Client: The target is a phage gp6-like head-tail connector protein from Bacillota: MALPEGLLDDVKNYVDMTWEDPESEKKLSGIIARGMAYINRIAGSEQDFTEEAKPRELLFDYVRYVRAGALDEYVKNYLPELLALQIDRKVERYADQQTPAE

The starting nanobody is: EVQLVESGGGTVQPGGSLRLSCEVSGTIYEGYLIGWDRQAPGKQRELVATIATSGYTAYADSVKGRFAISRDKDKNTVYLEMNNLKPEDTAVYYCDVFSLLSVDPDADDSWGQGTQVTVSS

Predicted structure:
């Protein structure tokens, strides 16, 4: 699965990978791809990980936790956000047209 | 692999209450969510409530304050208590299982055959 343009570089900056190493970048790309699939499955649809929104935030932290061998801690720490993504995914499609008044 | 059997649906008047039950057979692992989806005719299926094995719950805005999800570990059963029912709650309700620890795109979400809830005056 090809990553969206610029996403690999953005994640490299997020995890402080400042060196160029093809093997490390291939491994990171694999983790990013798994993270995208994970979040899309939770949300029930493909998300735009290039937009500064919750799915991108969850992806970047997924990558950081998986690199640290701590996926179980990720699920525990982000459980409320993951559940919110799963519950609210349909509402986001219509949010710009049906924003409640303050 | 789990098997799910829903029960408790029926017809009630607006303002009424129902309790749905989902009997879960098989192993429930850490990271599993057990929840309730619903699908009304001509509408997309939506998740209305879910409970993690840790006890955390989440609800769709349309049912917050009216629905309560709970789990009886001893009976391996998940309940959805539905109160103050409205005509828009009319749908087939499905119990499902979702694993937060699976990244396999071919991972199979499990759900039952559904139970009809009808709210009409």
């Amino acid at each position: 699965m090809a990553l969206p343009e610029g996403l690999l570089d953005d994640v490299k900056n997020y995890v402080d990978m400042t060196w160029e190493d093809p093997e490390s970048e291939k491994k990171l790309s694999g983790i990013i791809a798994r993270g995208m699939a994970y979040i899309n499955r939770i949300a029930g649809s493909e998300q735009d990980f290039t937009e500064e929104a919750k799915p991108r935030e969850l992806l970047f932290d997924y990558v950081r936790y998986v690199r640290a061998g701590a996926l179980d801690e990720y699920v525990k720490n982000y459980l409320p956000e993951l559940l919110a993504l799963q519950i609210d995914r349909k509402v986001e499609r219509y949010a710009d047209q049906q924003t409640p008044a303050e | 692999e789990v098997q799910l059997v829903e029960s408790g649906g029926g017809t009630v008047q607006p303002g009424g209450s129902l309790r749905l039950s989902c009997e879960v057979s098989g192993t429930i692992y850490e990271g599993y969510l057990i929840g309730w989806d619903r699908q009304a005719p001509g509408k997309q299926r939506e998740l209305v409530a879910t409970i993690a094995t840790s006890g955390y719950t989440a609800y769709a805005d349309s049912v917050k304050g009216r629905f309560a999800i709970s789990r009886d570990k001893d009976k391996n059963t998940v309940y959805l208590e539905m109160n103050n029912l409205k005509p828009e709650d009319t749908a087939v309700y499905y119990c499902d299982v979702f694993s937060l620890l699976s990244v396999d795109p071919d991972a199979d979400d499990s759900w039952g055959q559904g139970t009809q809830v009808t709210v009409s005056s």

Where do they meet?

Consultant: On a largely helical face of the target. The binder's CDR3 lies against target Y38, R41, I42 and V75, CDR1 and CDR2 cover L79 and L83, and the framework reaches Q86, I87 and K90. Numbering is sequential along each chain. Every structure and binding outcome here is computed, not measured.

Client: Is F98->R in CDR3 a gain-of-affinity mutation?

Consultant: No, predicted affinity falls sharply. F98 rests against target R41 and I42, while the variant has no reliable pose. Arginine probably brings unwelcome positive charge next to R41.

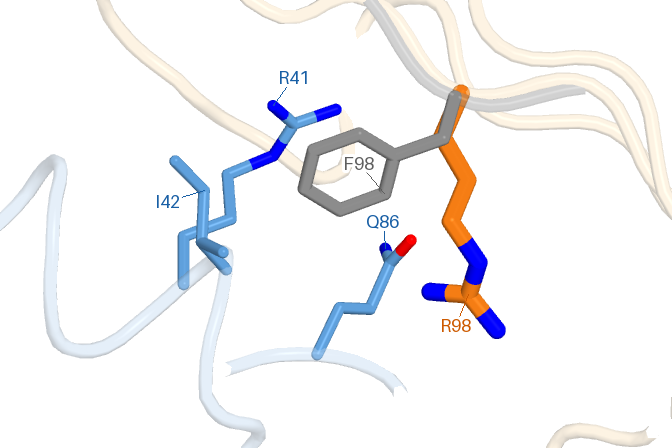
F98->R overlaid on the earlier pose near target R41, I42 and Q86, with the old side chain gray, the new one orange and target residues blue. Each close-up shows one of several predicted models, with close polar atoms joined by dashes; the description keeps to bonds found in a majority of the models.

Client: Is G55->L/Y56->L/V103->D neutral for binding?

Consultant: No, it is predicted to help, and becomes the running best. In CDR2, Y56 touches target L79, whereas L56 also reaches P80 and L83, a hydrophobic patch that suits leucine. Position 55 makes no steady contact either way, and CDR3 position 103 loses its faint touch on target R34, Y38 and Y62. No mutation can be credited alone.

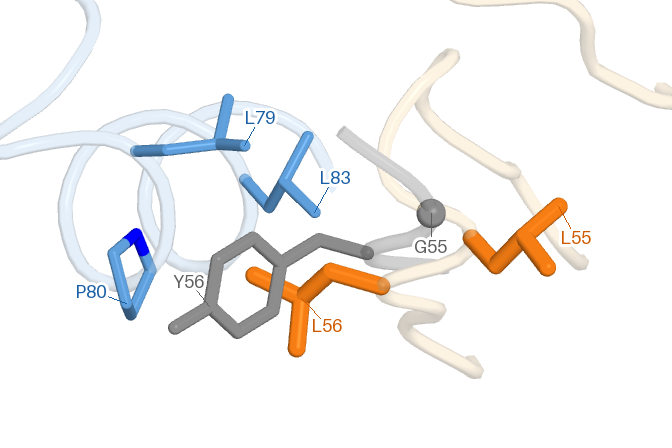
Y56->L and G55->L with target L79, P80 and L83.

Client: Would L100->Y/L101->E be preferred over the running best?

Consultant: No, the running best is predicted to bind far better. These CDR3 leucines cover target V75, with L100 also contacting I42 and hydrogen-bonding to Y38 through backbone. The variant finds no dependable pose. Tyrosine may be too bulky, or glutamate repelled by target D72.

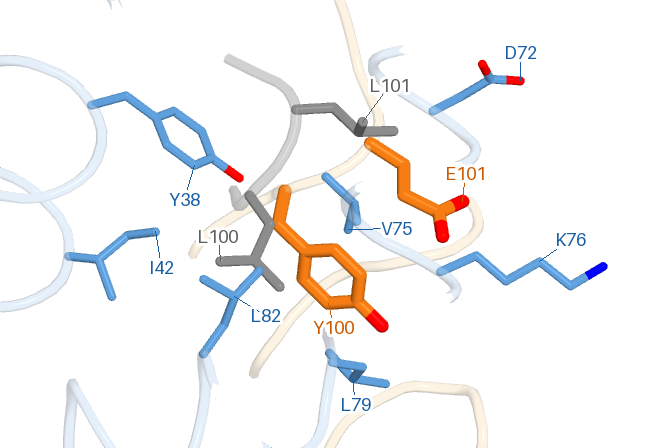
L100->Y/L101->E overlaid on the earlier pose near target Y38, I42, D72, V75, K76, L79 and L82.

Client: Would S99->G/P105->V make a stronger or weaker binder?

Consultant: Much weaker in the model, which cannot place it confidently. S99 has a backbone hydrogen bond with target R41, which P105 only grazes. Adding glycine and removing proline could both loosen CDR3.

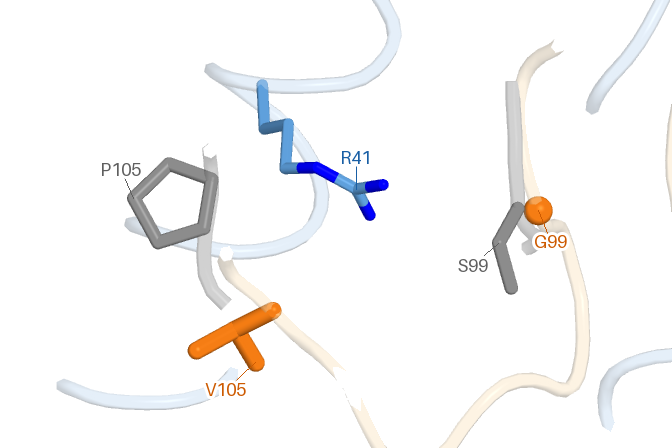
P105->V and S99->G overlaid on the earlier pose near target R41.

Client: Does A58->L/F98->V/S102->Y gain affinity?

Consultant: No, computed affinity drops steeply, and no clear pose emerges. In the running best, A58 in CDR2 sits against target L83, F98 contacts R41 and I42, and S102 in CDR3 has a backbone hydrogen bond with R41. Crowding at 58 or 102 is plausible, but the effects cannot be separated.

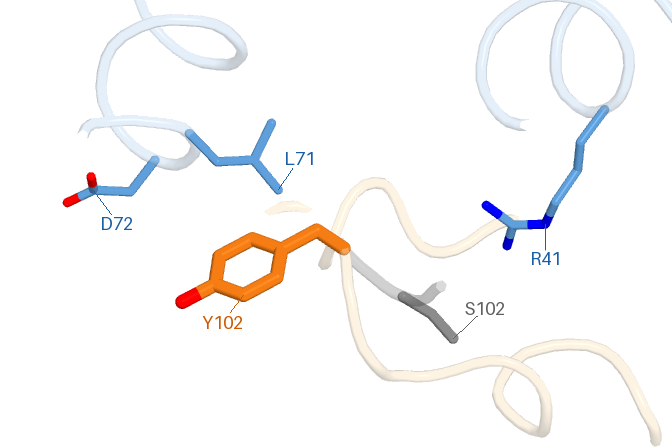
S102->Y overlaid on the earlier pose near target R41, L71 and D72.

Client: Is F98->Y a neutral change?

Consultant: No, it is predicted to be very detrimental, leaving the pose unresolved. Only a hydroxyl is added, so the space beside target R41 and I42 may not accept a longer, more polar side chain.

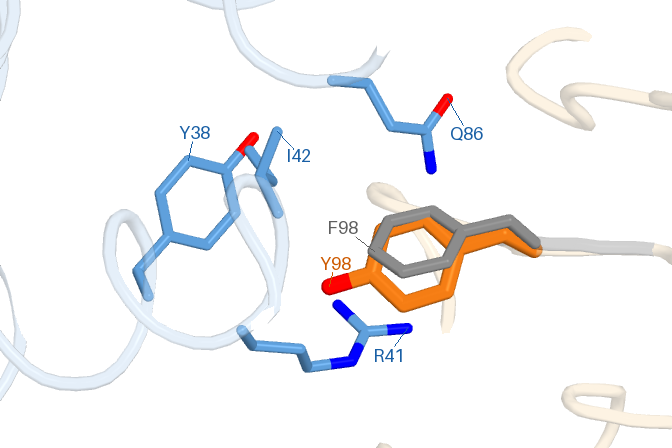
F98->Y overlaid on the earlier pose near target Y38, R41, I42 and Q86.

Client: Would L56->K be preferred for engaging the target?

Consultant: No, the predictions strongly favor the running best. L56 covers target L79, P80 and L83, while the lysine variant has no trustworthy placement. That nonpolar patch probably offers nothing to compensate a charge.

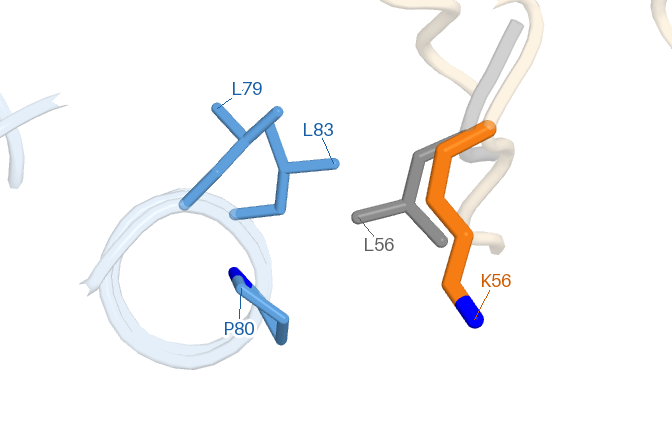
L56->K overlaid on the earlier pose near target L79, P80 and L83.

Client: With L55->G/L56->Y/L101->I, is the binder stronger or weaker?

Consultant: Weaker, as modelled. Position 55 still has no steady contact, and the restored tyrosine touches the same target L79, P80 and L83 as leucine. I101, however, loses the contact L101 has with target V75. Isoleucine's different branching may be responsible, though the reversions could contribute.

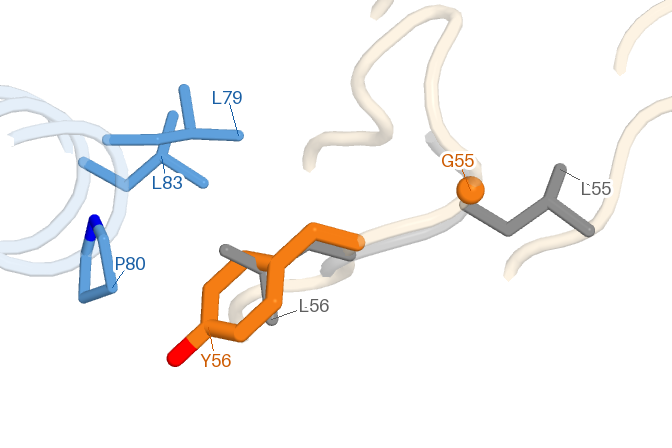
L56->Y and L55->G with target L79, P80 and L83.

Client: Is F98->V/S99->D a gain-of-affinity pair?

Consultant: Yes, predicted affinity improves, making this the running best. V98 only brushes target R41, I42 and Q86, so the ring is dispensable here. D99 keeps the backbone bond with R41, and its charge may suit that arginine. Binder T50 gains a hydrogen bond to target Q86, and binder R45 gains a backbone bond to target V91 while approaching the like-charged R93. F98->V also appears in the earlier, much weaker triple variant, so its partners evidently matter.

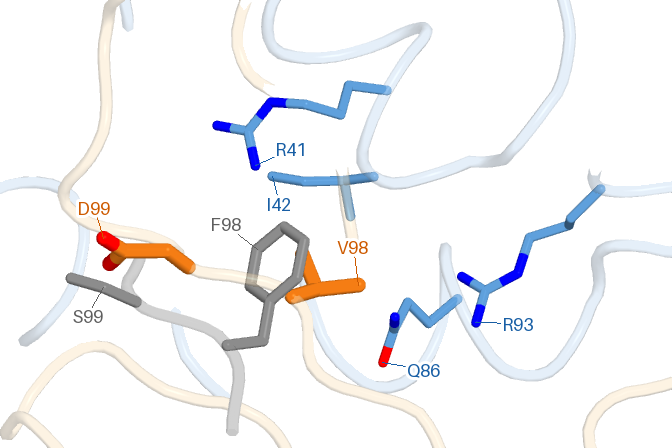
F98->V/S99->D with target R41, I42, Q86 and R93.

Client: Is Y59->R/L101->K/D103->N neutral?

Consultant: No, it is expected to hurt badly. L101 now contacts target L71, D72 and V75, but lysine keeps only D72. D103 now forms a salt bridge with target R34, which asparagine trades for a hydrogen bond to Y62. CDR2 position 59 loses its faint touch on target I87, and binder T50 its bond to Q86. Lost packing and lost charge pairing could both matter.

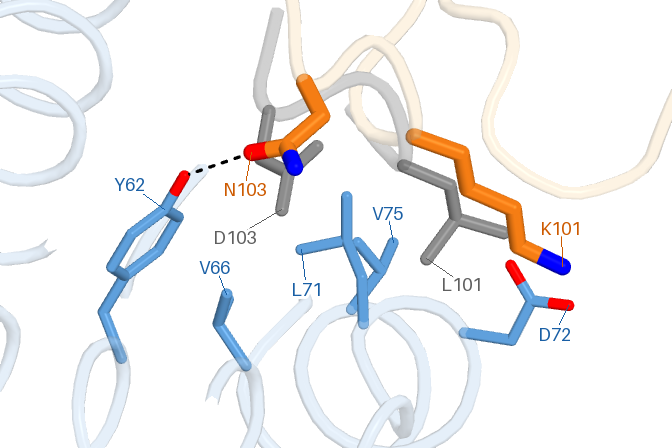
L101->K and D103->N, with the old binder overlaid on the new pose, near target Y62, V66, L71, D72 and V75.

Client: Would L33->V/L56->F/D109->S be preferred over the running best?

Consultant: No, the running best is predicted to bind better. In CDR1, L33 touches target L83 and Q86, while the shorter valine reaches only L83. F56 keeps leucine's partners, but S109 in CDR3 gives up a salt bridge with target R93. Binder T50 gains contact with L83, and binder R45 loses its bond to V91. The losses probably outweigh the gain.

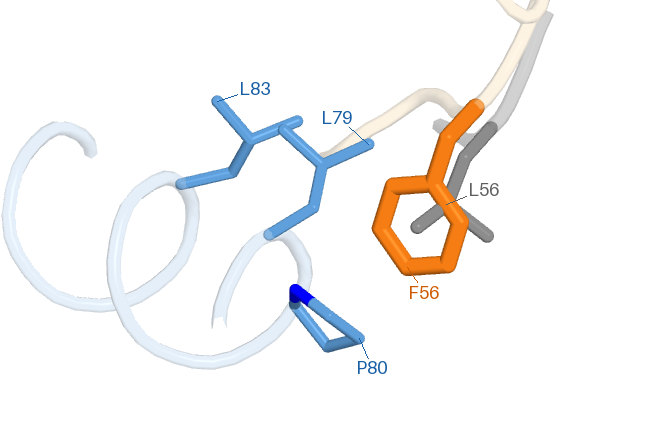
L56->F with target L79, P80 and L83.

Client: Would L33->F give a stronger or weaker binder?

Consultant: Far weaker, by prediction. Yet phenylalanine adds target L79 and L82 to L83 and Q86, and binder D108 gains a salt bridge with R41, although binder R45 loses its bond to V91. The contacts do not explain so large a drop.

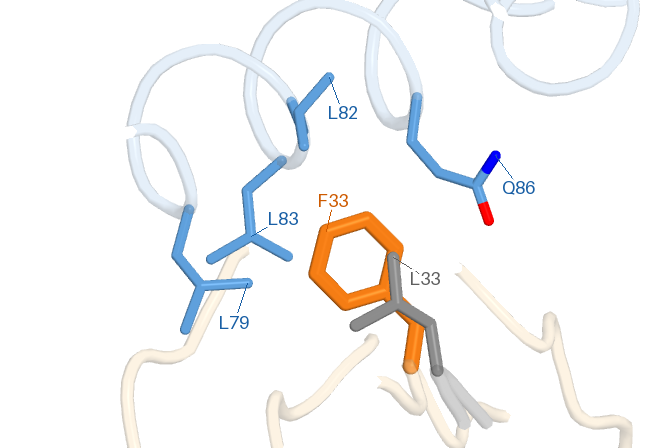
L33->F with target L79, L82, L83 and Q86.

Client: Does D96->Y raise affinity?

Consultant: No, modelled affinity is greatly reduced. D96, at the base of CDR3, forms salt bridges with target R89 and R93, whereas tyrosine merely skims Q86. Binder L47 and T50 also lose their respective packing and hydrogen bond with Q86. This basic region appears to favor a small acid.

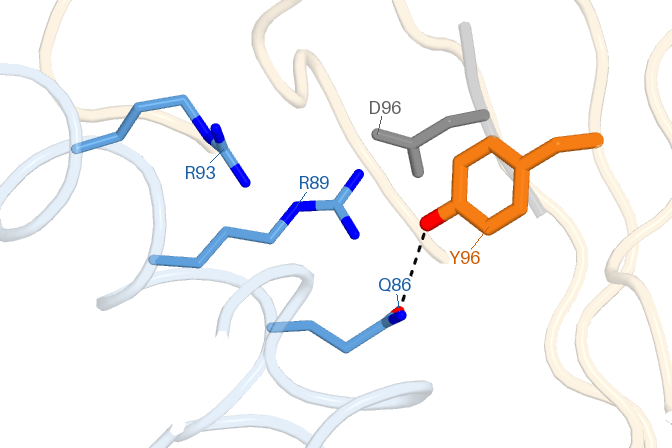
D96->Y with target Q86, R89 and R93.

Client: Is S102->N neutral as far as binding goes?

Consultant: No, it is computed to be beneficial and is carried forward. N102 keeps the backbone bond with target R41. Its neighbor D103 gains a backbone bond with target R34, packing against Y38 and a hydrogen bond to Y62. Meanwhile binder R45 moves away from target V91 and R93, and binder W111 leaves R93. Asparagine may help indirectly by reseating the loop.

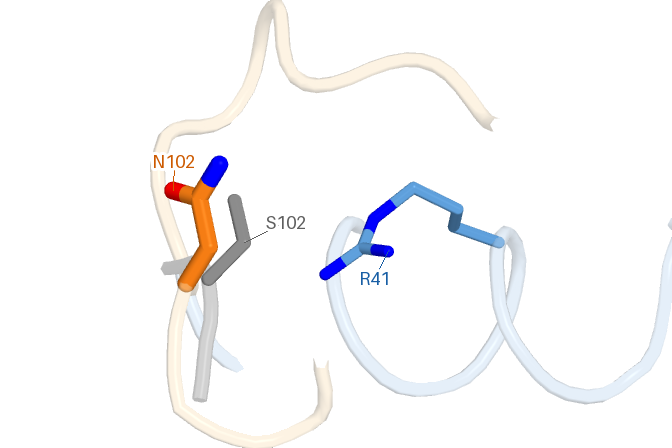
S102->N with target R41.

Client: Would L100->A/L101->N/A107->L be the preferred variant?

Consultant: No, the running best is expected to bind far better, and the variant has no settled pose. L100 contacts target I42 and V75, L101 covers L71, D72 and V75, and A107 in CDR3 lies against R41. Removing both leucines probably strips out a hydrophobic anchor, though a larger residue at 107 could also crowd R41.

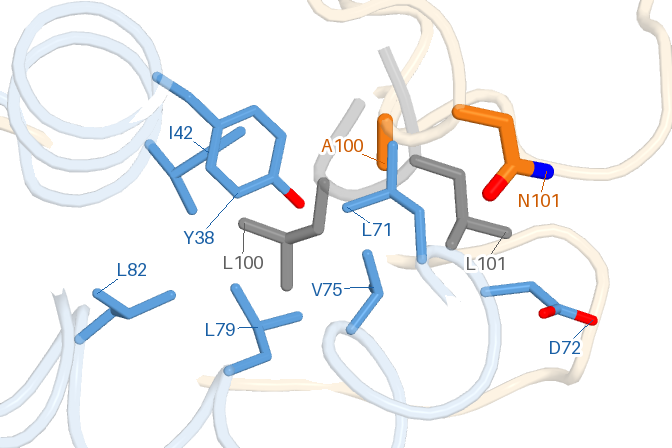
L100->A and L101->N overlaid on the earlier pose near target Y38, I42, L71, D72, V75, L79 and L82.

Client: Would you call S54->D/L101->H/D108->E stronger or weaker?

Consultant: Stronger in the predictions, so it becomes the running best. H101 gives up target L71 but retains D72 and V75, adding a hydrogen bond to D72. CDR2 position 54 loses a faint touch on target L79, and CDR3 position 108 still only grazes R41. Histidine's ability to both pack and hydrogen-bond is a plausible cause, but is not isolated.

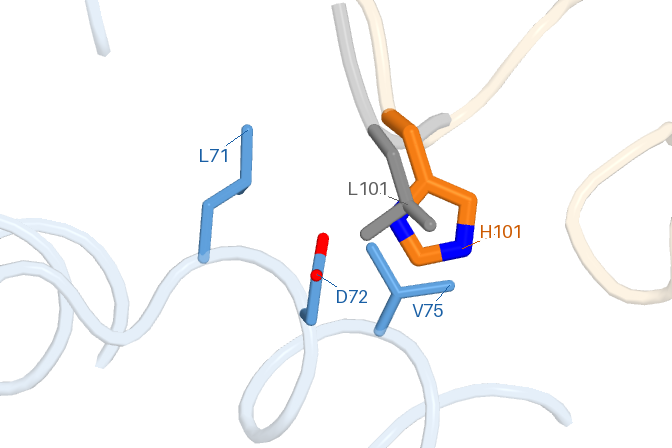
L101->H with target L71, D72 and V75.

Client: Which design is best overall?

Consultant: That one, carrying S54->D/G55->L/Y56->L/F98->V/S99->D/L101->H/S102->N/V103->D/D108->E. It is predicted to bind far better than the start, with a confidently modelled interface: EVQLVESGGGTVQPGGSLRLSCEVSGTIYEGYLIGWDRQAPGKQRELVATIATDLLTAYADSVKGRFAISRDKDKNTVYLEMNNLKPEDTAVYYCDVVDLHNDDPDAEDSWGQGTQVTVSS

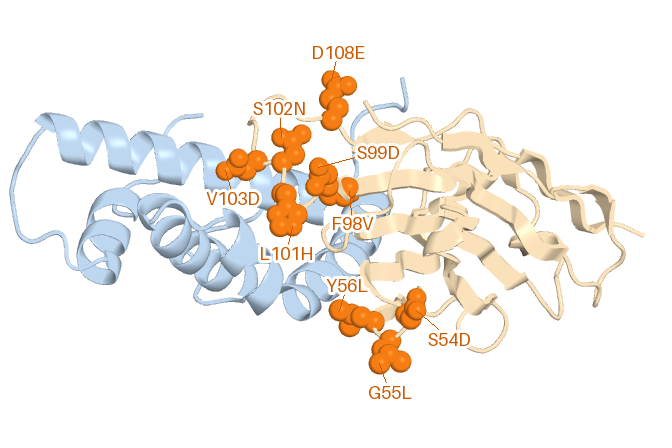
The final complex, with the target pale blue, the binder pale orange and side chains differing from the start as orange spheres.

Client: What does this target want from a binder?

Consultant: The predictions favor moderately sized nonpolar side chains over the target's hydrophobic stretch. Binder L33, L47, L56 and A58 cover target L79, P80, L83 and I87 between them, with T50 hydrogen-bonding to Q86. Binder L100 sits against target I42, V75 and L82, and position 101 appears to suit a residue that covers V75 and can bond to D72, as histidine does.

Near the target's arginines, they favor acids and backbone hydrogen bonds. Binder D103 pairs with target R34, D109 now pairs with R41, and N102 holds R41 through backbone. D96 is also worth keeping, and valine is accommodated at 98 alongside D99.

They disfavor arginine or tyrosine at binder position 98, lysine at 56, phenylalanine at 33 and tyrosine at 96. Replacing both leucines at 100 and 101, or making CDR3 more flexible, also looks risky, although that evidence comes only from combined mutations.